# Editing a minibinder against phosphopantetheine adenylyltransferase

The target is phosphopantetheine adenylyltransferase from Euryarchaeota.

Target sequence: MKVALGGTFDPLHEGHKRLIRKAFGIGKDVVFGVTSDEMARRKFRRVLPYNLRVRNLKDYVKRTYGVDVRVEKIFDIYGRTIDEDFDIIIVSPETYENARKINEKRIEIGKEPITIVVVDFVLAYDGKPISATRIKNGEIDRFGFRLSQDTYDLGSYPTPPTLRLG

Starting binder sequence: MTQEEKEELAERIFELVRKYKVKELKKVLKKAEKELGKKGAAAAKVLIMAAKEPIADENAREIILSAAEQFPEEAEKVLEILEKQ

Predicted structure:
Amino acid sequence: MKVALGGTFDPLHEGHKRLIRKAFGIGKDVVFGVTSDEMARRKFRRVLPYNLRVRNLKDYVKRTYGVDVRVEKIFDIYGRTIDEDFDIIIVSPETYENARKINEKRIEIGKEPITIVVVDFVLAYDGKPISATRIKNGEIDRFGFRLSQDTYDLGSYPTPPTLRLG
Amino acid sequence: MTQEEKEELAERIFELVRKYKVKELKKVLKKAEKELGKKGAAAAKVLIMAAKEPIADENAREIILSAAEQFPEEAEKVLEILEKQ
């Protein structure tokens, strides 16, 4: 199975890691679409440079799954999904509508729709989703724990512990 | 088609595709592609081949259910072909 997975991946948090785990649980050929700096800044006031985001992502994937993955820079929600075929696209509830728009565009240009697999959010301490926005605003860390007034997770991320594995 | 019907359809597809060998499933896929045309070929590939990936049954069921929910007509055709094997 050839799997598409898109995002900004900054900071790389437990929600992203669940999406990545699903992708590698489904297929051997996973292609990451990583947003350009211009695209990422439409949503986020501050974001690590593209090359550093890709490096952090590739390092995580290599450490966790033992593979070097294909990464494509994307400037819009479509990326490679309108130029090549994929069996599966993995989304969160937040990005599900992007996959629907991808399929509308694919049908418009005479391509078949991609099967969408939705992965539920990872919840923070308060039962709300972990998100990059919440982390960048200093509400939570990348594990979804509450931050103190004196501590913020602002673009500098320690190596996570062996995750509290289920 | 109701959600319950889609879930039952997906589970029946999963059970049948786990039962068959890869060679048999490739024949099912060829027939599905012919009967569905290019419109349904991608969905048929996902429905038929997911259970033969080296992946957990839970993930294969999830993929098949996702495809059946999004492409119910294609899934019904795939089941018809599988049952005739």

Every structure and binding effect here is an estimate from computational prediction, and none has been measured.

## Design 1: E53N/Q70M

Binder Glu53, in a loop, rests against target Met1 and hydrogen-bonds to its backbone. Gln70, in helix 4, does the same with target Ile116.

Predicted binding is reduced, and the starting binder remains the current lead. Asn53 makes no lasting contact, while Met70 lies against target Thr115 and Ile116 without the hydrogen bond. Losing either backbone bond could account for the drop.

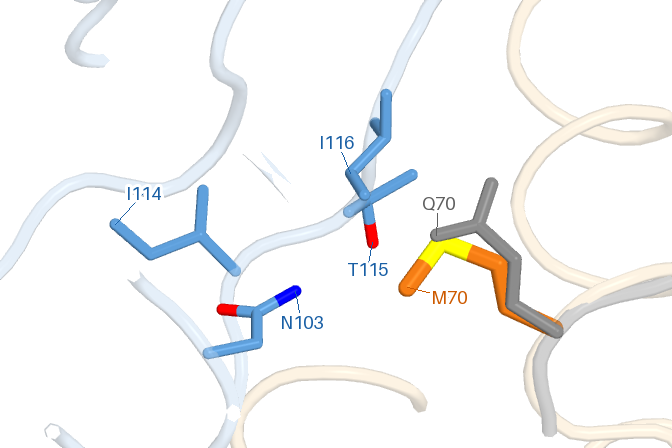
Q70M beside target Ile114, Thr115 and Ile116, with the old side chain gray, the new one orange and target residues blue. The close-ups each come from a single predicted structure, whose polar contacts are dashed; only those that persist from model to model count as bonds in the text.

## Design 2: I63V/A67V/Q70N

All three edits fall in helix 4. Ile63 contacts target Ile26, Ala67 grazes Thr115, and Gln70 bonds to the Ile116 backbone.

The result is a predicted gain, and this design becomes the current lead. Val63 keeps the Ile26 contact, Val67 reaches Thr115, and the shorter Asn70 preserves the backbone bond. Binder Lys38 and Met49 pick up target Glu112 and Met1, though Ala41 and Ala42 lose their backbone bonds to Glu112. The helix may sit more snugly, but no single edit can take the credit.

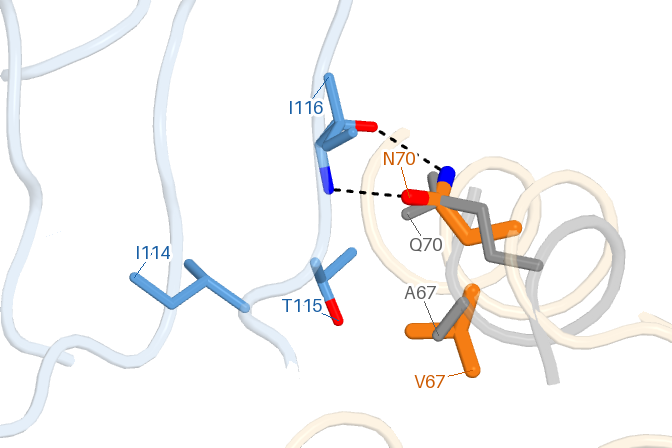
Q70N and A67V with target Ile114, Thr115 and Ile116.

## Design 3: K38N/F71L

Lys38, in helix 3, leans on target Glu112. Phe71, in the loop after helix 4, covers target Pro113 and Thr115.

Computed binding goes down sharply, so neither edit is kept. The binder adopts a different pose, with Leu71 against target Asp120 and Asn38 faintly touching Phe121, Lys128 and Pro129. Shrinking both side chains may loosen its hold on the target's Glu112–Pro113 loop.

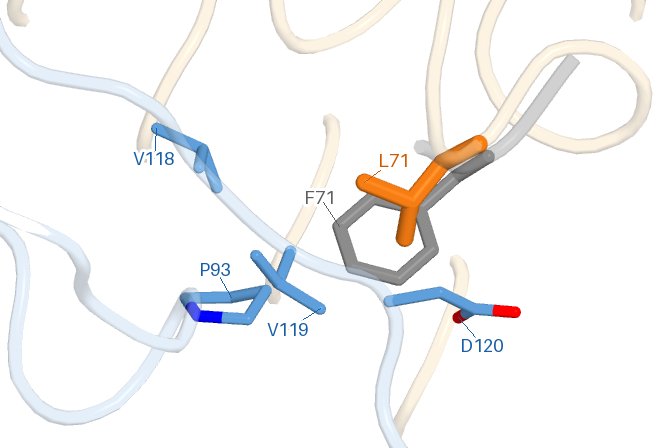
F71L near target Pro93, Val118, Val119 and Asp120, with the earlier binder superimposed on the new pose.

## Design 4: V63P/F71L

Val63 sits against target Ile26, and Phe71 against Pro113 and Thr115.

A large predicted loss follows, and the current lead stands. The model cannot place this binder reliably. Proline lacks the backbone NH that a helix needs and probably distorts helix 4, although Leu71 may also contribute.

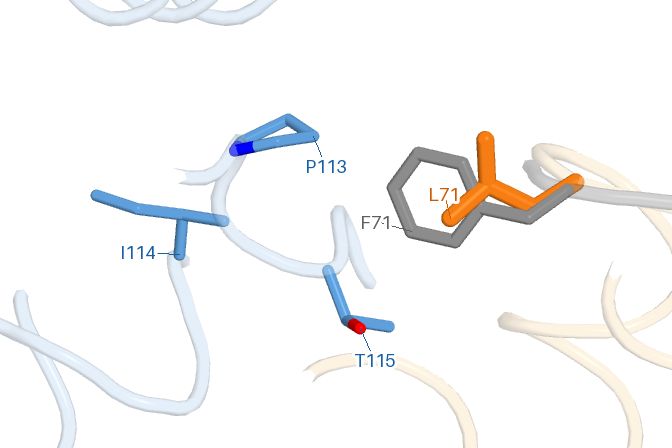
F71L overlaid on the earlier design's pose, next to target Pro113, Ile114 and Thr115.

## Design 5: K39R/A50S/E53Y

In helix 3, Lys39 contacts target Pro113 and Ala50 brushes Met1. Glu53 bonds to the backbone of that same methionine.

Predicted binding is reduced, and the edits are dropped. Arg39 and Ser50 behave much like the residues they replace, but Tyr53 finds no stable partner. As in design 1, the missing Met1 bond is a plausible cause.

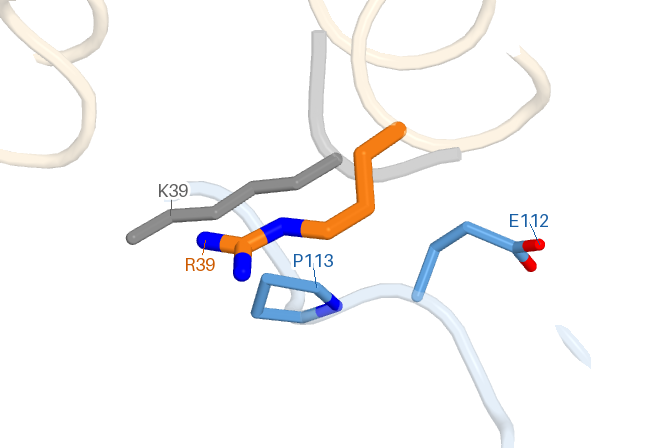
K39R alongside target Glu112 and Pro113.

## Design 6: K39D/V63I

Lys39 lies on target Pro113. Val63, which touches target Ile26, returns to its original isoleucine.

Computed binding falls steeply, leaving the current lead in place. No dependable pose emerges. Asp39 would bring a negative charge near target Glu112, which may be repulsive. Ile63 fits in the starting complex, so any harm from it would depend on its neighbors.

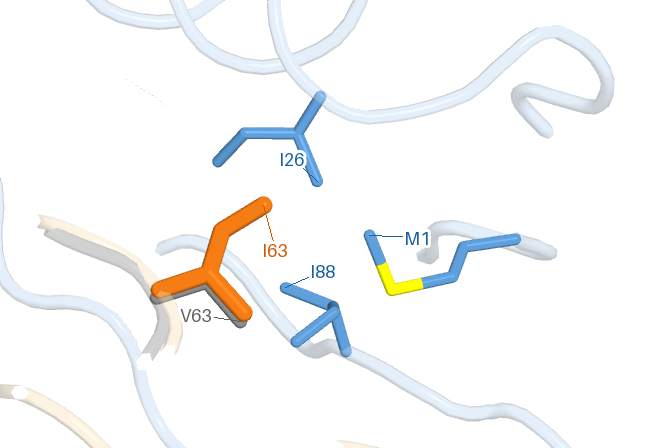
V63I placed on the earlier design's pose among target Met1, Ile26 and Ile88.

## Design 7: K38R/V46Q/E53W

Lys38 contacts target Glu112, and Glu53 bonds to the Met1 backbone. Val46, in helix 3, lightly touches target Met1, Asp87, Ile88 and Thr115.

Predicted binding is greatly reduced, and the set is discarded. The binder's position is too uncertain to read contacts from. Gln46 may be too long and polar for its partly hydrophobic surroundings, and tryptophan cannot accept a hydrogen bond as Glu53 does.

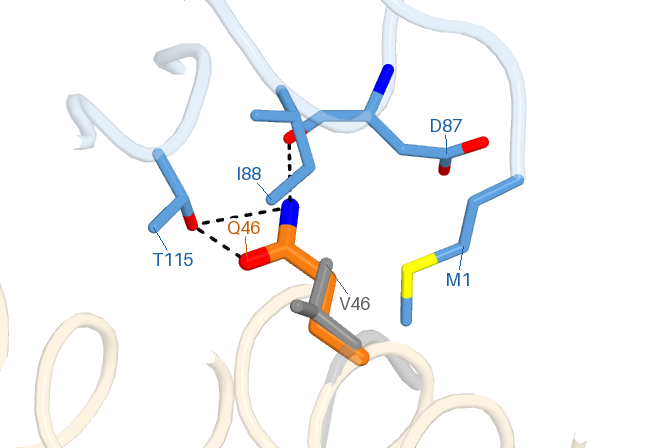
V46Q with target Met1, Asp87, Ile88 and Thr115.

## Design 8: M49K/S66A

Met49, in helix 3, rests on target Met1 and Asp87. Ser66, in helix 4, contacts target Val117.

Computed binding goes up, making this the current lead. Lys49 retains both contacts and adds a salt bridge to Asp87, while Ala66 only skims the target's Thr115–Val117 strand. Binder Lys45 now pairs with target Glu112, although binder Glu33 also comes near that acid and Asn59 loses its bond to target Lys22. Lysine likely suits position 49 because its carbon chain packs like methionine while its tip complements the aspartate. Alanine's preference for helices may help too.

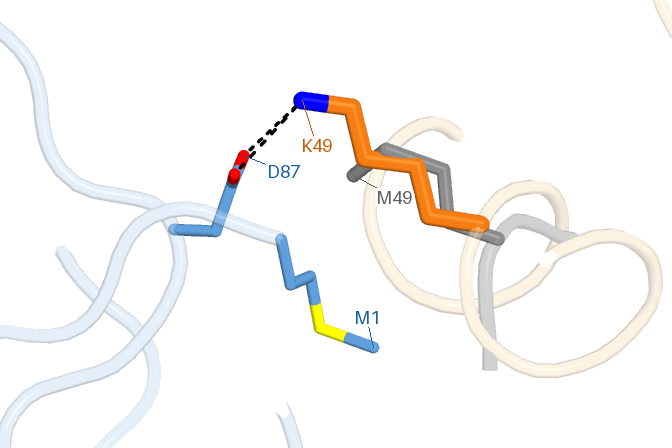
M49K next to target Met1 and Asp87.

## Design 9: K38S/F71K

In the current lead, Lys38 lies along target Glu112 and hydrogen-bonds to the Gly110 backbone. Phe71 covers target Pro113 and Thr115.

This pair gives a predicted loss and is not carried forward. Ser38 bonds to Glu112, and Lys71 touches Pro113 and bonds to its backbone. These new bonds apparently fail to make up for the lost Gly110 bond and the lost salt bridge from binder Lys45 to Glu112.

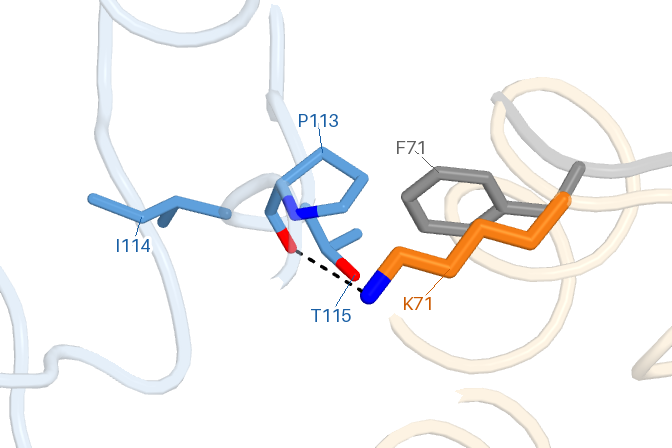
F71K beside target Pro113, Ile114 and Thr115.

## Design 10: A42K/I55A/V67A

Ala42, in helix 3, contacts target Pro113. Ile55, in a loop, contacts target Ile26, and Val67 only grazes Thr115.

Predicted binding is reduced, so the current lead holds. Lys42 forms a salt bridge with target Asp85 and bonds to the backbones of Phe86, Glu112 and Pro113, but it also approaches positively charged Arg106. Ala55 no longer reaches Ile26, and the binder's Lys38 hydrogen bond and Lys45 salt bridge disappear. These costs probably outweigh the additions.

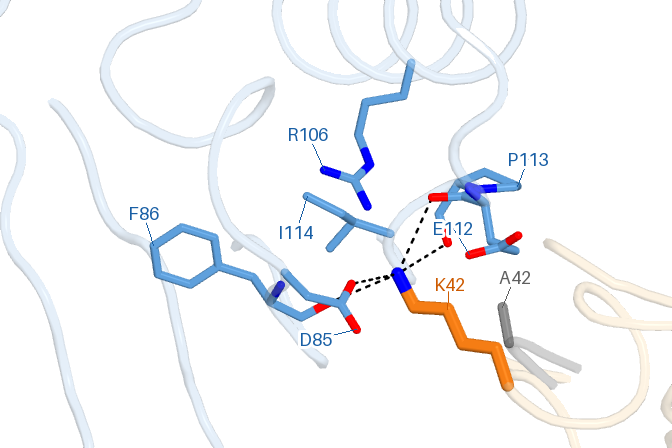
A42K among target Asp85, Phe86, Arg106, Glu112 and Pro113.

## Design 11: K49E/E62S/A66L

Lys49 pairs with target Asp87, and Glu62, in helix 4, with target Lys22. Ala66 sits just off the target's Thr115–Val117 strand.

The predicted loss is large, and all three edits are set aside. The model settles on no trustworthy complex. Glu49 would face a like charge, Ser62 cannot form a salt bridge, and Leu66 may crowd the strand. Any of these could be responsible.

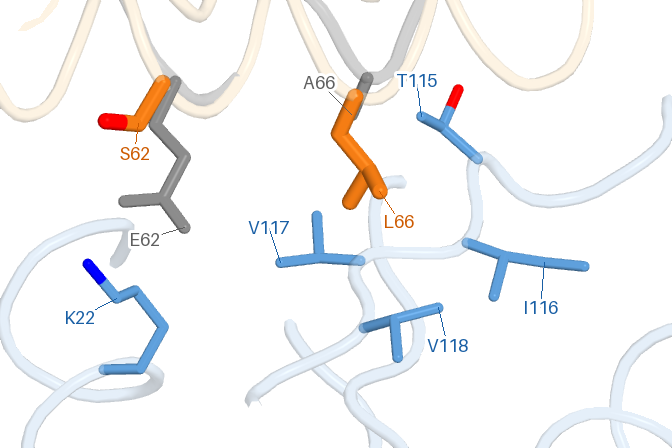
A66L and E62S mapped onto the earlier design's pose, near target Lys22, Thr115, Ile116 and Val117.

## Design 12: A41I/F71I

Ala41, in helix 3, touches target Glu112, while Phe71 lies over Pro113 and Thr115.

Predicted binding is essentially unchanged, and the current lead is retained. Ile41 makes only glancing contact with Glu112, and Ile71 has no persistent partner. The aromatic ring therefore seems dispensable in this setting. The contacts do not explain why this design fares better than those with Leu71 or Lys71, whose accompanying edits may matter.

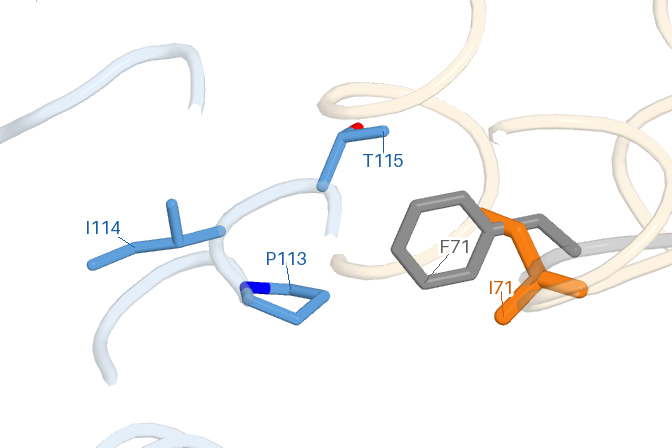
F71I with target Pro113, Ile114 and Thr115.

## Design 13: V46R/E53R

Val46 contacts target Asp87. Glu53 rests on target Met1 and bonds to its backbone.

Computed binding drops heavily, and neither arginine is kept. Arg46 forms a salt bridge with Asp87 and hydrogen-bonds to Thr115 and the backbones of Phe86, Asp87 and Pro113. Arg53 turns to the backbones of target Gly25 and Ile26. The new bonds alone would not suggest a loss. Possible causes are the cost of burying Arg46, the abandoned Met1 bond and the broken salt bridge from binder Lys45 to target Glu112.

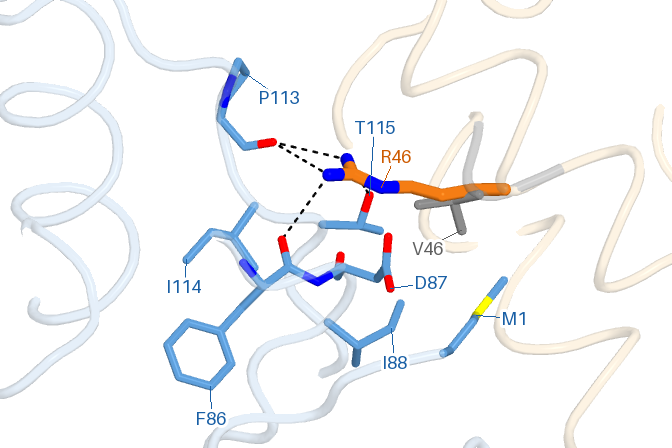
V46R surrounded by target Met1, Phe86, Asp87, Pro113 and Thr115.

## Design 14: K38A/N70A

Lys38 bonds to the backbone of target Gly110 and lies along Glu112. Asn70 bonds to the Ile116 backbone and contacts Thr115 and Ile116.

Predicted binding is much reduced, and the current lead stays. Ala38 still touches Glu112, but Ala70 loses steady contact and binder Phe71 slips off Thr115. Both backbone hydrogen bonds are gone, which suggests that at least one is an important anchor.

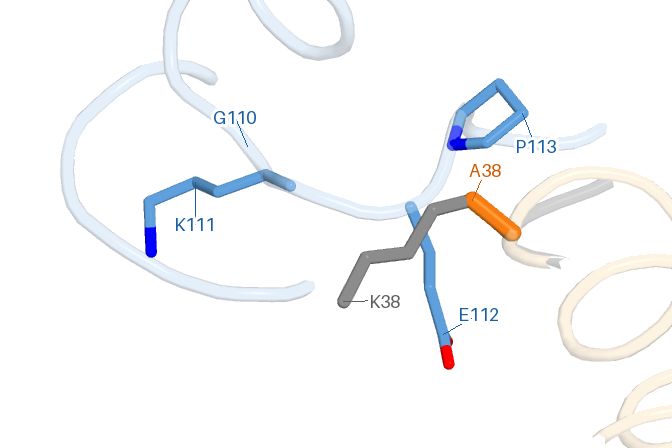
K38A beside target Gly110, Lys111, Glu112 and Pro113.

## Design 15: A42S/N59D

Ala42 sits against target Pro113. Asn59, in helix 4, touches target Gly25 and bonds to its backbone.

Computed binding holds about level, so the edits are not adopted. Ser42 adds a hydrogen bond to the Pro113 backbone, and Asp59 trades the Gly25 bond for a salt bridge with target Lys22. The new polar contacts may only just repay the lost bond and the cost of shedding water.

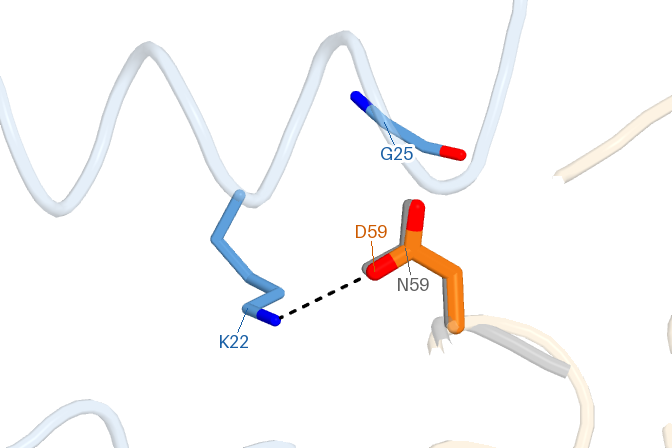
N59D with target Lys22 and Gly25.

## Design 16: V63I/A66S/N70E

Val63 contacts target Met1 and Ile26, Ala66 skims the Thr115–Val117 strand, and Asn70 bonds to the Ile116 backbone.

These edits bring a large predicted loss and are dropped. No reliable pose is found. Ile63 and Ser66 both occur in the starting binder, which casts suspicion on Glu70: unlike asparagine or glutamine, its charged side chain cannot donate a hydrogen bond to a backbone carbonyl. The two reversions may add to the loss.

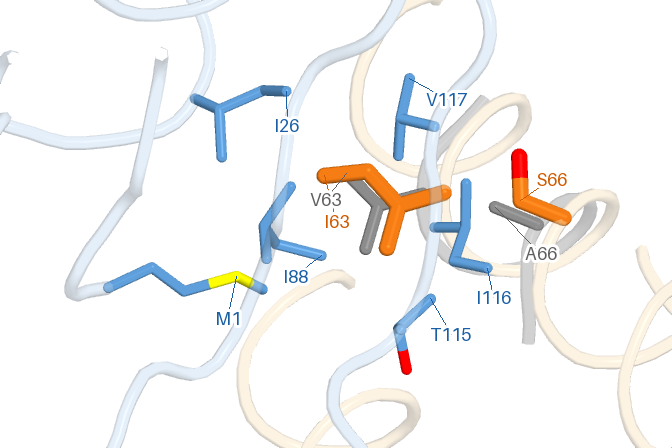
V63I and A66S near target Met1, Ile26, Ile88 and the Thr115–Val117 strand.

## Design 17: A42I/E62K/V67P

Ala42 touches target Pro113, Glu62 pairs with Lys22, and Val67 lies just within reach of Thr115.

Computed binding goes down by a wide margin, and the current lead remains. The docking is too uncertain to interpret. Lys62 would repel target Lys22, Pro67 probably disrupts helix 4, and branched Ile42 may fit poorly against the target loop.

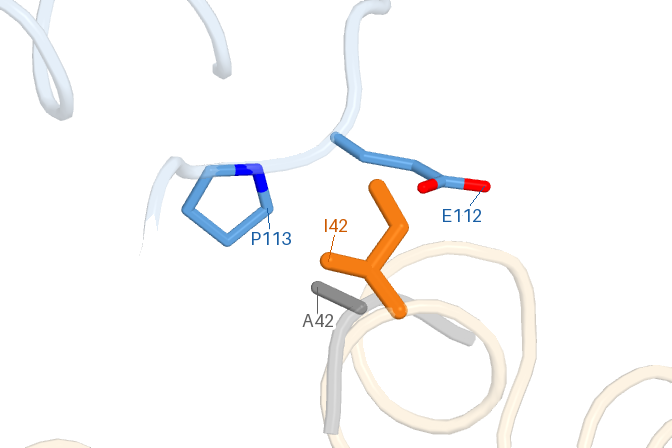
A42I superimposed on the earlier design's pose, by target Glu112 and Pro113.

## Design 18: R12E/A42S/N59L

Arg12, in helix 1, has no regular contact with the target. Ala42 touches target Pro113, and Asn59 bonds to the Gly25 backbone.

Predicted binding is about the same, and the current lead is kept. Glu12 stays out of the interface, Ser42 again bonds to the Pro113 backbone, and Leu59 lies against target Lys22 and Gly25. Nonpolar contact appears able to stand in for the hydrogen bond at position 59.

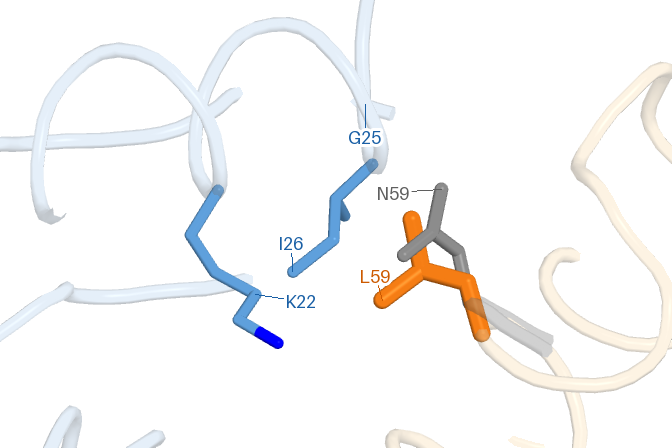
N59L next to target Lys22, Gly25 and Ile26.

## What this target wants from a binder

The best design overall is design 8, which carries M49K/I63V/S66A/A67V/Q70N. Its interface is modelled with confidence, and its predicted binding is greatly improved over the start.

Final binder sequence: MTQEEKEELAERIFELVRKYKVKELKKVLKKAEKELGKKGAAAAKVLIKAAKEPIADENAREVILAVAENFPEEAEKVLEILEKQ

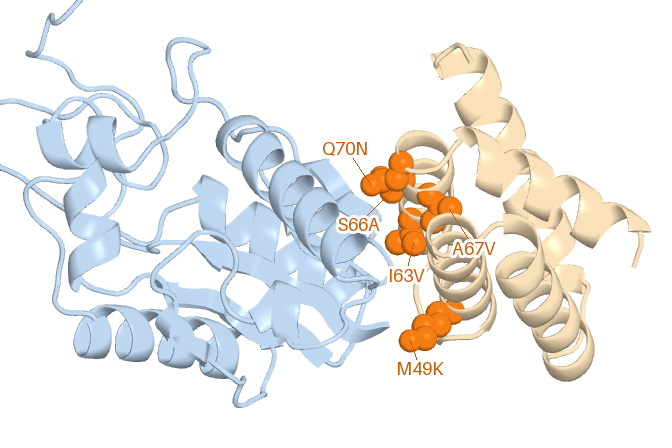
The whole final complex, with the target pale blue, the binder pale orange and side chains that differ from the start as orange spheres.

The predictions favor complementary charges on helices 3 and 4: binder Lys49 against target Asp87, Lys45 against Glu112, and Glu62 against Lys22. They also favor side chains that hydrogen-bond to the target's backbone, namely Lys38 to Gly110, Glu53 to Met1, and an amide such as Asn70 to Ile116. Every design replacing Lys38 or Glu53, or removing the amide at 70, shows a predicted loss, though always with other edits present.

Between these anchors, the preference is for modest hydrophobic residues: binder Val46 by target Asp87, Ile55 on Ile26, and Val63 on Met1 and Ile26. Small side chains suit positions 42 and 66, with alanine or serine accepted at 42. Binder Phe71 covers target Pro113 and Thr115, although one design manages with isoleucine. Position 59 is permissive, taking asparagine, aspartate or leucine.

The predictions argue against proline in helix 4, charge reversals at 39, 49 or 62, and long polar side chains at 46. Extra hydrogen bonds are no guarantee of a predicted gain, especially when existing anchors are lost along the way.